# Changing a nanobody against a Corallococcus PilZ domain-containing protein

The starting design is a 124-residue nanobody (VHH) that meets its target, a PilZ domain-containing protein from Corallococcus, with all three CDRs and part of its framework. The structures and binding effects are computed, not measured, and could be mistaken.

Target sequence: MHLPRAVPRFEHRLAVRLRGMLPLYTRDVSASGFCAEMLQPMKAGDLVEGALLLGDEEVPFQARVMWSRRSAGERTRGRCGVRFVTIGEDFQRRLEAFRRLQGRRLIRWFT

Starting nanobody: QVQLQESGGGLVQAGESLRLSCAASGGTYPPNAMGWFRQAPGKEREFVASIILSIGSTYAMDFVKGRFTISRDNSKNTLYLQMNSLKPEDTAVYYCAADVISYSGGGSDVDYYWGQGTQVTVSS

This is the structural model for those sequences.
Amino acid sequence: MHLPRAVPRFEHRLAVRLRGMLPLYTRDVSASGFCAEMLQPMKAGDLVEGALLLGDEEVPFQARVMWSRRSAGERTRGRCGVRFVTIGEDFQRRLEAFRRLQGRRLIRWFT
Amino acid sequence: QVQLQESGGGLVQAGESLRLSCAASGGTYPPNAMGWFRQAPGKEREFVASIILSIGSTYAMDFVKGRFTISRDNSKNTLYLQMNSLKPEDTAVYYCAADVISYSGGGSDVDYYWGQGTQVTVSS
Repeated sequence: MHLPRAVPRFEHRLAVRLRGMLPLYTRDVSASGFCAEMLQPMKAGDLVEGALLLGDEEVPFQARVMWSRRSAGERTRGRCGVRFVTIGEDFQRRLEAFRRLQGRRLIRWFT
Repeated sequence: QVQLQESGGGLVQAGESLRLSCAASGGTYPPNAMGWFRQAPGKEREFVASIILSIGSTYAMDFVKGRFTISRDNSKNTLYLQMNSLKPEDTAVYYCAADVISYSGGGSDVDYYWGQGTQVTVSS
């Protein structure tokens, strides 16, 4: 019966499923790519295939790793930024629609 | 801090089955996804299967396709790996892993946790 804090369940991070890894979680996502934390760093220049999860829907993509680095002081975590090479043609509209719904559920309306 | 404890490993004959368990406890926030990795002697740790807990989405590598099934117990924060039709090449230490999104101030971080592992040995 104990509910998680509302912010964690409705947050802006998107899960990303990549072959051979635990999911990644985006810090930023746009029509052109995303930045995420990762358990095992990918190498800059690599081409990766996966799916972004918009709610229950998977959006398949191919992307190129543009940068990858391990954070100082962290044993098992890095960050990466990727640029989409292929993704569904209506992804920008779907992303914007998803963010509007998620924004209504987040406590980020004070500025 | 999330703590992960694996159990269920052992010595079995080829073709037999085992079920591994991973109990997650502690921490302010529950895991978002959990998974299994394995490491055979002299080899790198490799991903086996994962589940995204919020939606129940599972994924497993082709080398265990149709033989291993990842699942969870909704009431107890326990992850399972059902391993059927075991082969000697499945011999490894199996590790549970979890990711946790934690919240602090106006931001969030993703952290990863490992269990200590459970040995699975499959003899021919």

Numbering is sequential along each chain, not an antibody scheme. The binder's framework residues Phe37 and Phe47 lie against target Leu22, while CDR1 meets target Pro23 and Tyr25. CDR2 gathers around target Arg17, and binder Asp62 forms a salt bridge with target Arg19. CDR3 reaches across target Arg13, Tyr25, Glu37 to Leu39, and Arg77.

Each candidate makes one change to the incumbent, the best design so far.

## Y112M

After Y112M in CDR3, the binder is predicted to bind far more loosely. The tyrosine lies against target Leu22, Met38, Leu39 and Arg77. Methionine keeps only Leu39 and adds a backbone hydrogen bond to target Arg75. The pose shifts, giving CDR2 new contacts but pulling binder Ala33 off target Pro23 and binder Phe47 off target Gly20 and Met21. A flexible chain apparently cannot stand in for the broad ring.

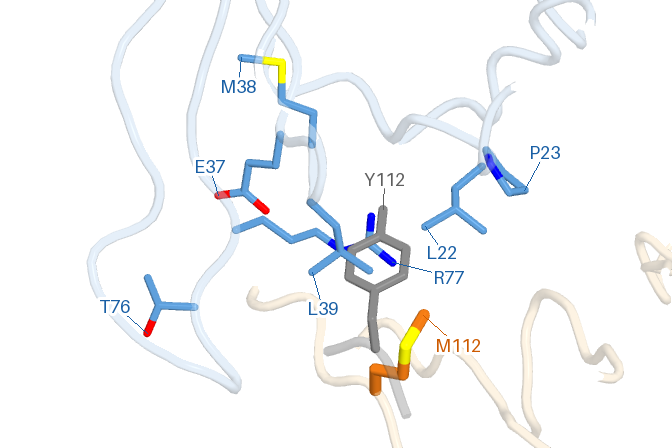
Y112M near target Leu22, Met38, Leu39 and Arg77, with the old side chain gray, the new one orange and target residues blue. Throughout, dashed lines are the polar contacts of just the one model drawn; the discussion ignores those that don't recur across predictions.

## I52V

The I52V candidate's predicted affinity sinks far below the incumbent's. In CDR2, Ile52 rests against target Arg17 and Pro23. Valine is only one carbon smaller, yet the candidate has no reliable modelled placement. That suggests isoleucine's extra reach matters, though there are no new contacts to confirm it.

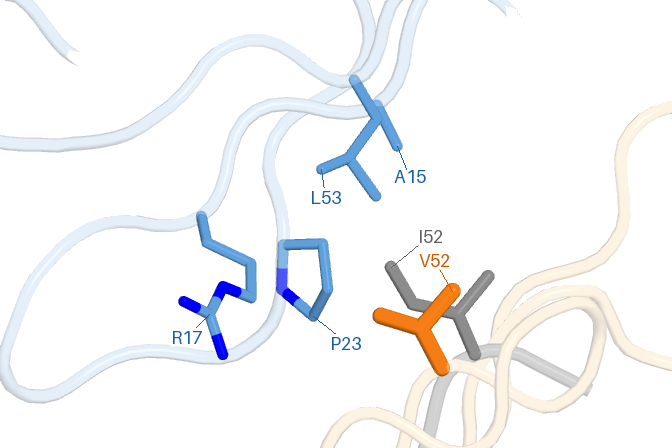
I52V with target Ala15, Arg17, Pro23 and Leu53.

## V110Q

The predicted effect of V110Q on affinity is beneficial. This CDR3 valine touches target Arg13, Tyr25 and Glu37 and makes a backbone hydrogen bond to target Arg77. Glutamine keeps Glu37, and the backbone bond moves to target Thr76.

Binder Asn32 and Ser108 gain backbone hydrogen bonds to target Tyr25 and Arg27, respectively. Meanwhile, binder Asp99 loses its bond to target Tyr25, and binder Tyr112 leaves target Arg77. A neutral amide plausibly suits these charged surroundings, although the gain may come from the wider rearrangement. V110Q carries forward.

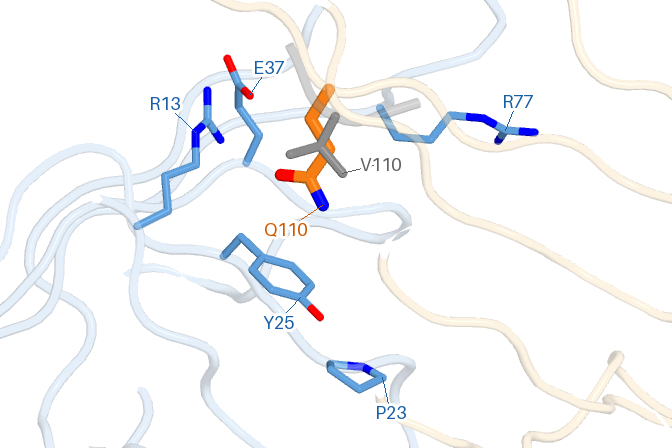
V110Q with target Arg13, Tyr25, Glu37 and Arg77.

## D109E

After D109E, the binder is expected to hold the target about as tightly as the incumbent does. The CDR3 aspartate only grazes target Arg13 and Arg27, and glutamate grazes just Arg13. Lengthening the acid creates no salt bridge, which may be why little happens. Asp109 stays.

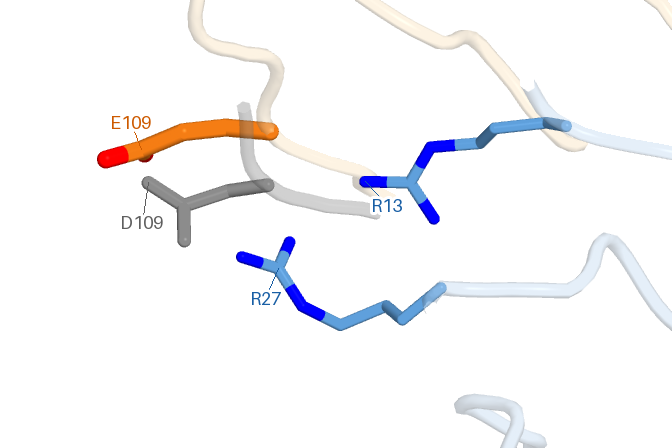
D109E with target Arg13 and Arg27.

## Y59T

Compared with the incumbent, Y59T produces much looser predicted binding. The CDR2 tyrosine lies against target Arg17, whereas threonine only skims target Arg17, Leu18, Gly20 and Met21. An aromatic ring gives arginine a broad surface to rest on, and a short side chain probably cannot replace it.

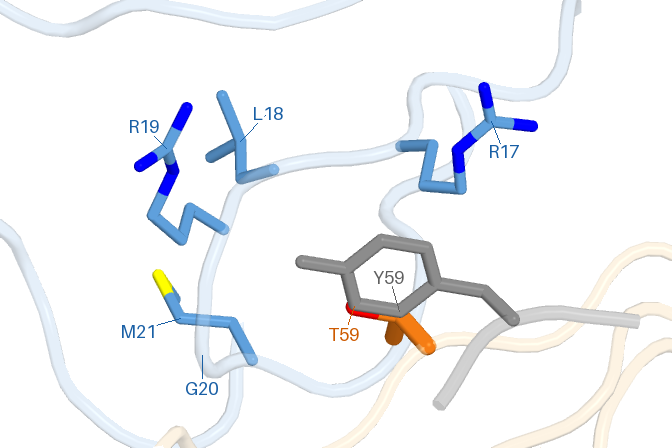
Y59T with target Arg17 through Met21.

## Y112T

With Y112T, the modelled complex seems far more loosely bound. In the incumbent, Tyr112 contacts target Leu22, Met38, Leu39 and Arg75, and shares a main-chain hydrogen bond with Arg75. The threonine candidate cannot be placed with confidence. Together with methionine, this suggests the hydrophobic patch needs a large, flat partner.

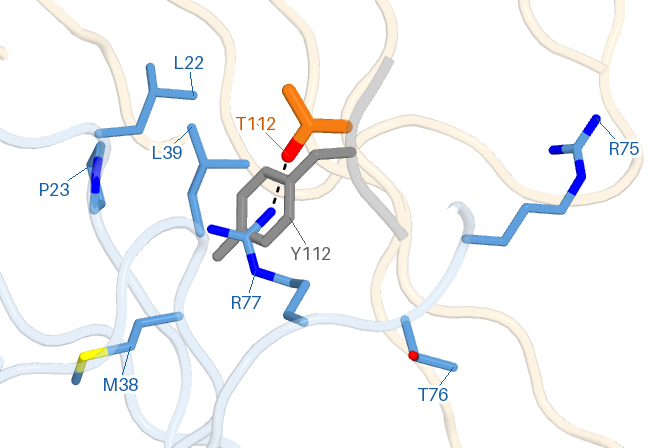
Y112T with target Leu22, Met38, Leu39 and Arg75.

## S57T

After S57T in CDR2, the binder is predicted to bind more loosely. Serine hydrogen-bonds to target Arg17, but threonine makes only glancing contact with Arg17 and Glu58. The hydroxyl is still there, so the added methyl may keep it from lining up. Binder Gln110 and Tyr112 pick up contacts with target Arg77, apparently without making up the loss.

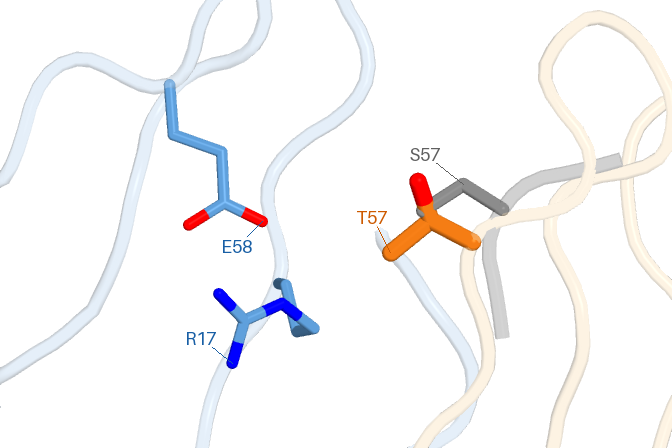
S57T with target Arg17 and Glu58.

## Y103P

The Y103P candidate's computed affinity falls well below the incumbent's. This CDR3 tyrosine has no persistent target contact, and the proline version has no dependable pose, so contacts do not explain the result. The tyrosine may help shape the loop.

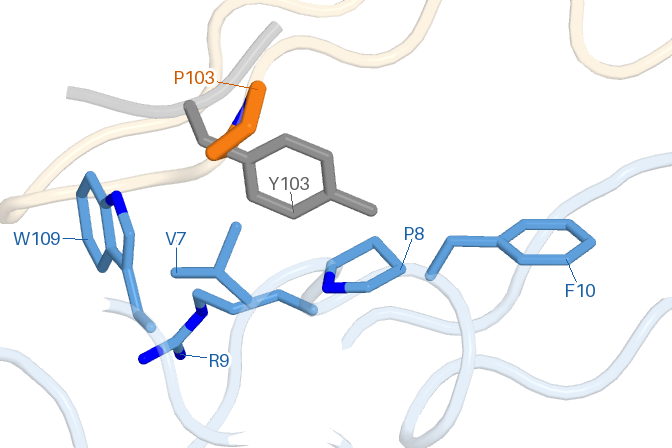
Y103P laid onto the earlier design's pose, with target Pro8, Arg9, Phe10 and Trp109.

## N32F

The expected effect of N32F on affinity is strongly detrimental. In CDR1, Asn32 sits against target Tyr25 and makes a backbone hydrogen bond to it. With phenylalanine, no convincing binding arrangement emerges. Pairing a ring with tyrosine can be favorable, but here the bulk may disturb an already close fit.

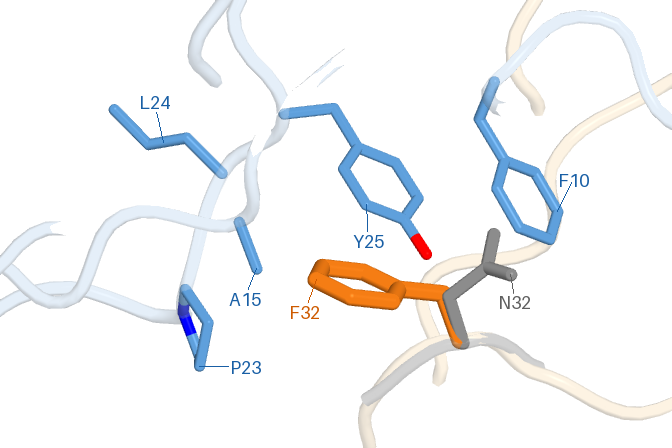
N32F with target Phe10, Pro23, Leu24 and Tyr25.

## S108Y

After S108Y, the binder is predicted to hold on much more loosely than the incumbent. This CDR3 serine hydrogen-bonds to target Arg13 and has a backbone bond to target Arg27. The tyrosine candidate's position on the target is uncertain. Its hydroxyl sits much farther from the main chain, so it probably cannot reproduce serine's short-range geometry.

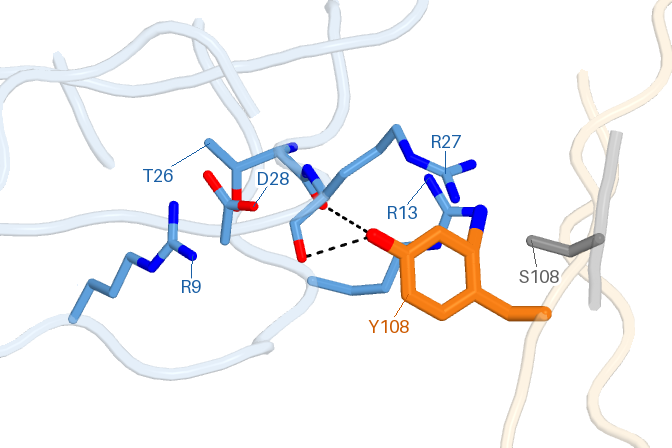
S108Y with target Arg9, Arg13, Arg27 and Asp28.

## S54M

Relative to the incumbent, S54M produces far weaker predicted binding. Ser54 in CDR2 makes no lasting contact with the target, yet methionine leaves the complex without a trustworthy pose. The contacts offer no explanation, though an effect on loop shape is possible.

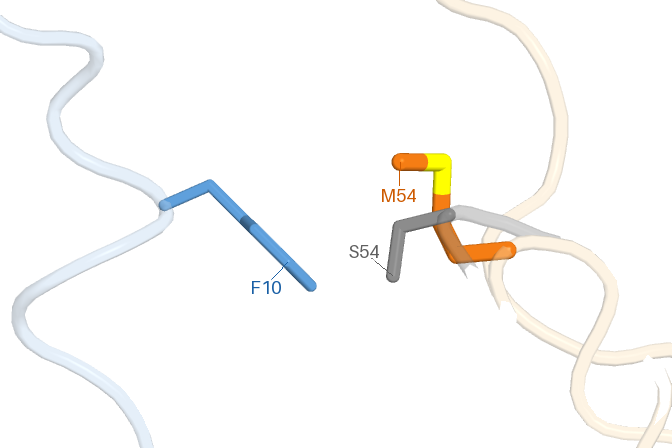
S54M with target Phe10.

## Y103S

With Y103S, the computed complex seems much more loosely bound. Again there is no stable target contact to lose, and again the candidate cannot be reliably placed. Since flexible serine fares as poorly as rigid proline, the likelier cause is removal of the tyrosine itself, perhaps as a support for CDR3.

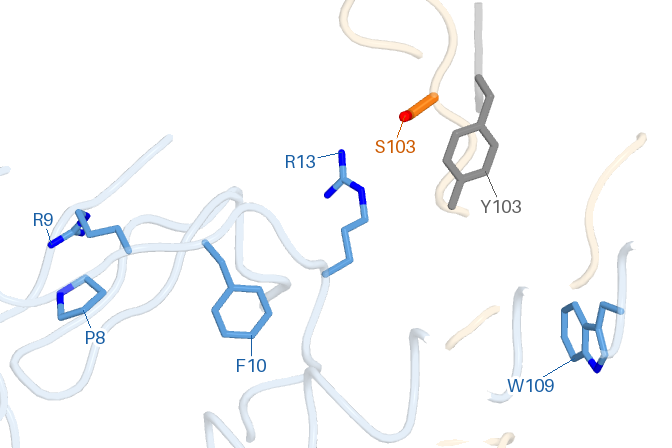
Y103S with target Pro8, Arg9, Phe10, Arg13 and Trp109.

## S57Y

After S57Y, the binder is expected to bind far more loosely. Tyrosine keeps a hydrogen bond to target Arg17, adds one to target Glu58, and lies against both residues and target Leu53. However, binder Asn32 loses its backbone bond to target Tyr25. The local contacts alone do not explain the drop. Taken with threonine, the result suggests that anything larger than serine disturbs how the binder sits.

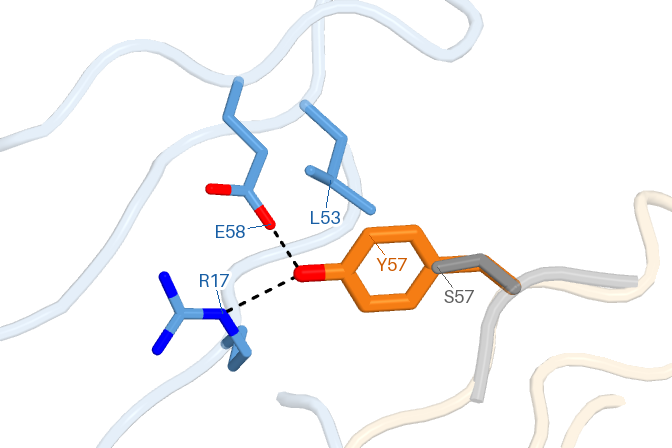
S57Y with target Arg17, Leu53 and Glu58.

## D99S

The D99S candidate's predicted affinity rises above the incumbent's. In CDR3, Asp99 touches target Tyr25 but has not hydrogen-bonded to it since V110Q. Serine only brushes target Leu22 and Tyr25. With no new bond to credit, the gain may come from removing a poorly satisfied charge, which is costly to strip of water beside a hydrophobic surface. D99S joins V110Q in the incumbent.

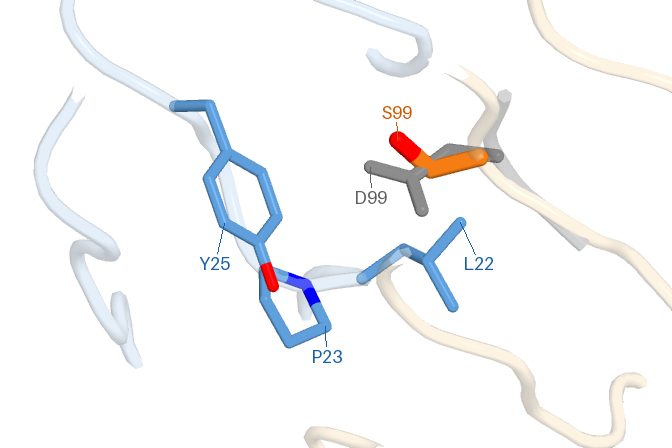
D99S with target Leu22, Pro23 and Tyr25.

## Y29E

Y29E is expected to have no real effect on affinity. Neither tyrosine nor glutamate at this CDR1 position keeps up contact with the target, which fits the tolerance for such different chemistry. The change is not kept.

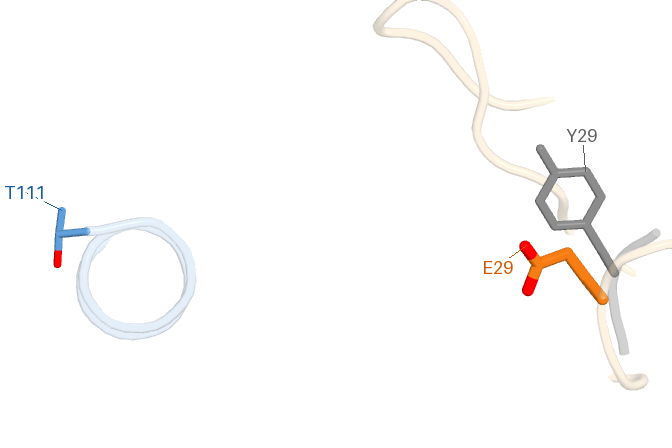
Y29E with target Thr111.

## Y112F

After Y112F, the binder is predicted to grip the target more tightly than the incumbent does. Phenylalanine retains the contacts with target Leu22, Met38 and Leu39. It gives up target Arg77 and the hydrogen bond to the backbone of target Glu37, resting against Glu37 instead.

Binder Ala97 now reaches target Leu22, and binder Gln110 gains hydrogen bonds to target Glu37 and the backbone of target Tyr25. Unlike methionine and threonine, phenylalanine preserves the ring, and dropping the hydroxyl may let its neighbors settle better. Y112F carries forward with V110Q and D99S.

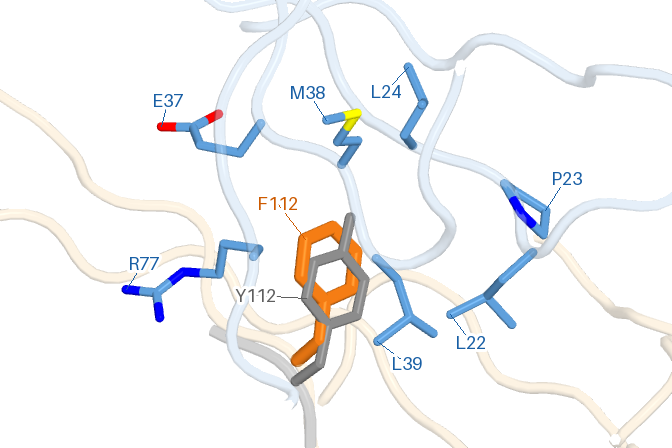
Y112F with target Leu22, Glu37, Met38, Leu39 and Arg77.

## A33S

Compared with the incumbent, A33S produces equivalent predicted binding. Serine keeps this CDR1 position's contact with target Pro23 and adds a hydrogen bond to its backbone, while binder Gln110 gains contact with target Leu24. The new bond may only repay the cost of taking the hydroxyl out of water. Ala33 stays.

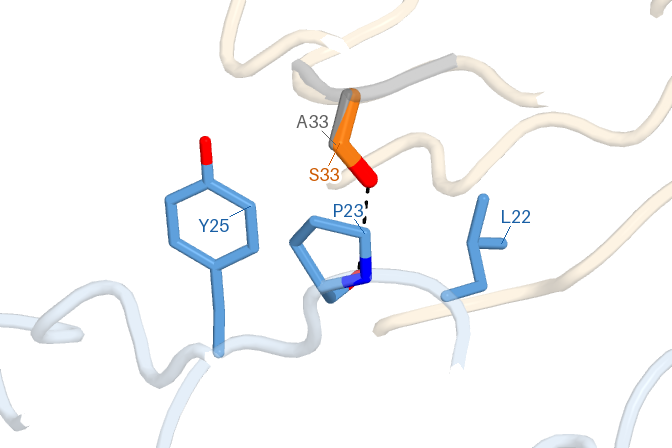
A33S with target Leu22, Pro23 and Tyr25.

## I55Y

With I55Y, the modelled complex seems just as tightly bound. In CDR2, isoleucine meets target Leu53 and Asp56, while tyrosine meets Leu53 and Gly55. Binder Gln110 gains target Leu24, but binder Ser50, Ile52 and Ser57 each lose an interaction with target Arg17. The gains and losses may cancel, and Ile55 is retained.

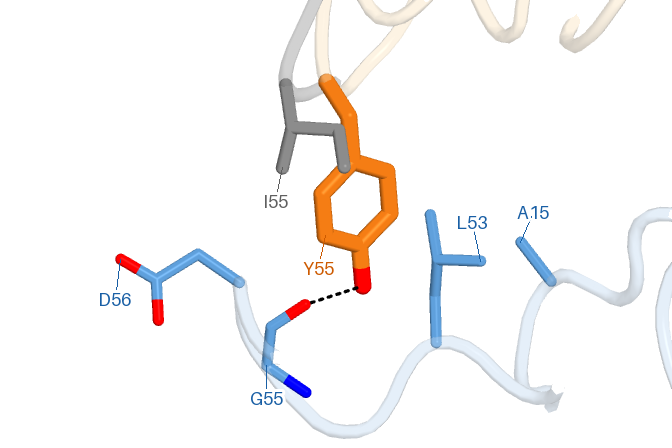
I55Y with target Ala15, Leu53, Gly55 and Asp56.

## S50V

After S50V in CDR2, the binder is predicted to bind much more loosely. Serine hydrogen-bonds to target Arg17 while nestling against target Pro23, and the valine candidate finds no well-defined pose. Valine cannot make that side-chain bond, and its branching may also crowd the site.

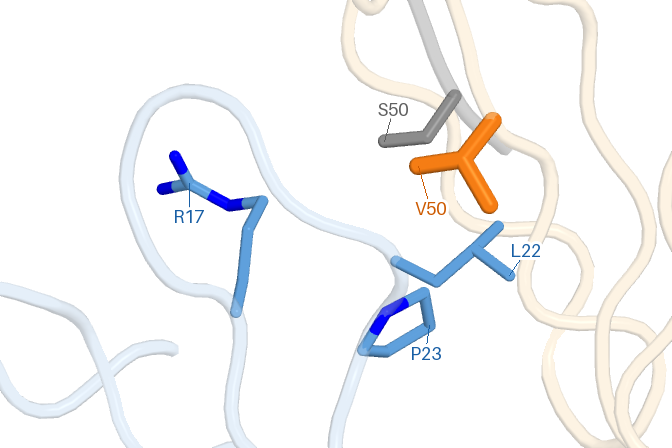
S50V with target Arg17, Leu22 and Pro23.

## The resulting design

The best design carries D99S, V110Q and Y112F, all in CDR3. It is predicted to bind far more tightly than the starting nanobody, and its interface is modelled with confidence.

Final nanobody: QVQLQESGGGLVQAGESLRLSCAASGGTYPPNAMGWFRQAPGKEREFVASIILSIGSTYAMDFVKGRFTISRDNSKNTLYLQMNSLKPEDTAVYYCAASVISYSGGGSDQDFYWGQGTQVTVSS

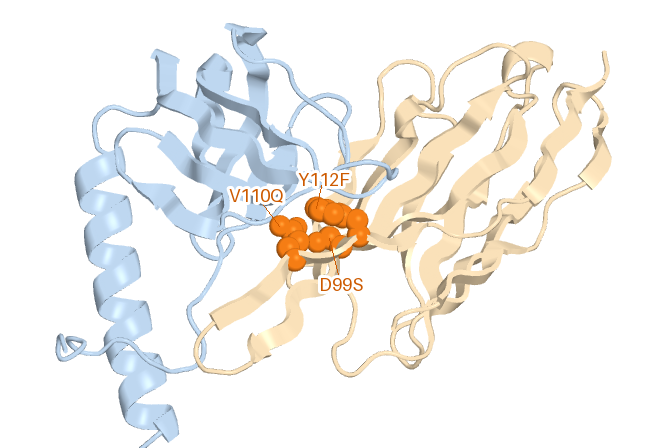
The whole final complex, with the target pale blue, the binder pale orange and the side chains that differ from the start as orange spheres.

## What the predictions favor against this target

The target's Leu22, Met38 and Leu39 favor an aromatic ring at binder position 112, preferably phenylalanine. Binder Phe37, Phe47 and Trp114 extend that hydrophobic cover, though none was varied.

Around target Arg17 and Pro23, the predictions favor small serines at binder positions 50 and 57, isoleucine at 52 and tyrosine at 59. Near target Tyr25 and Glu37, they favor asparagine at binder position 32, a small uncharged residue at 99 and glutamine at 110. Binder Ser108 supplies short hydrogen bonds toward target Arg13 and Arg27. Binder positions 29, 33, 55 and 109 tolerate the changes tried, without a predicted gain.

The predictions argue against adding bulk at the binder's close polar contacts, shrinking Ile52 or Tyr59, and removing the ring at 112. They also favor leaving binder Ser54 and Tyr103 alone, even though neither steadily touches the target.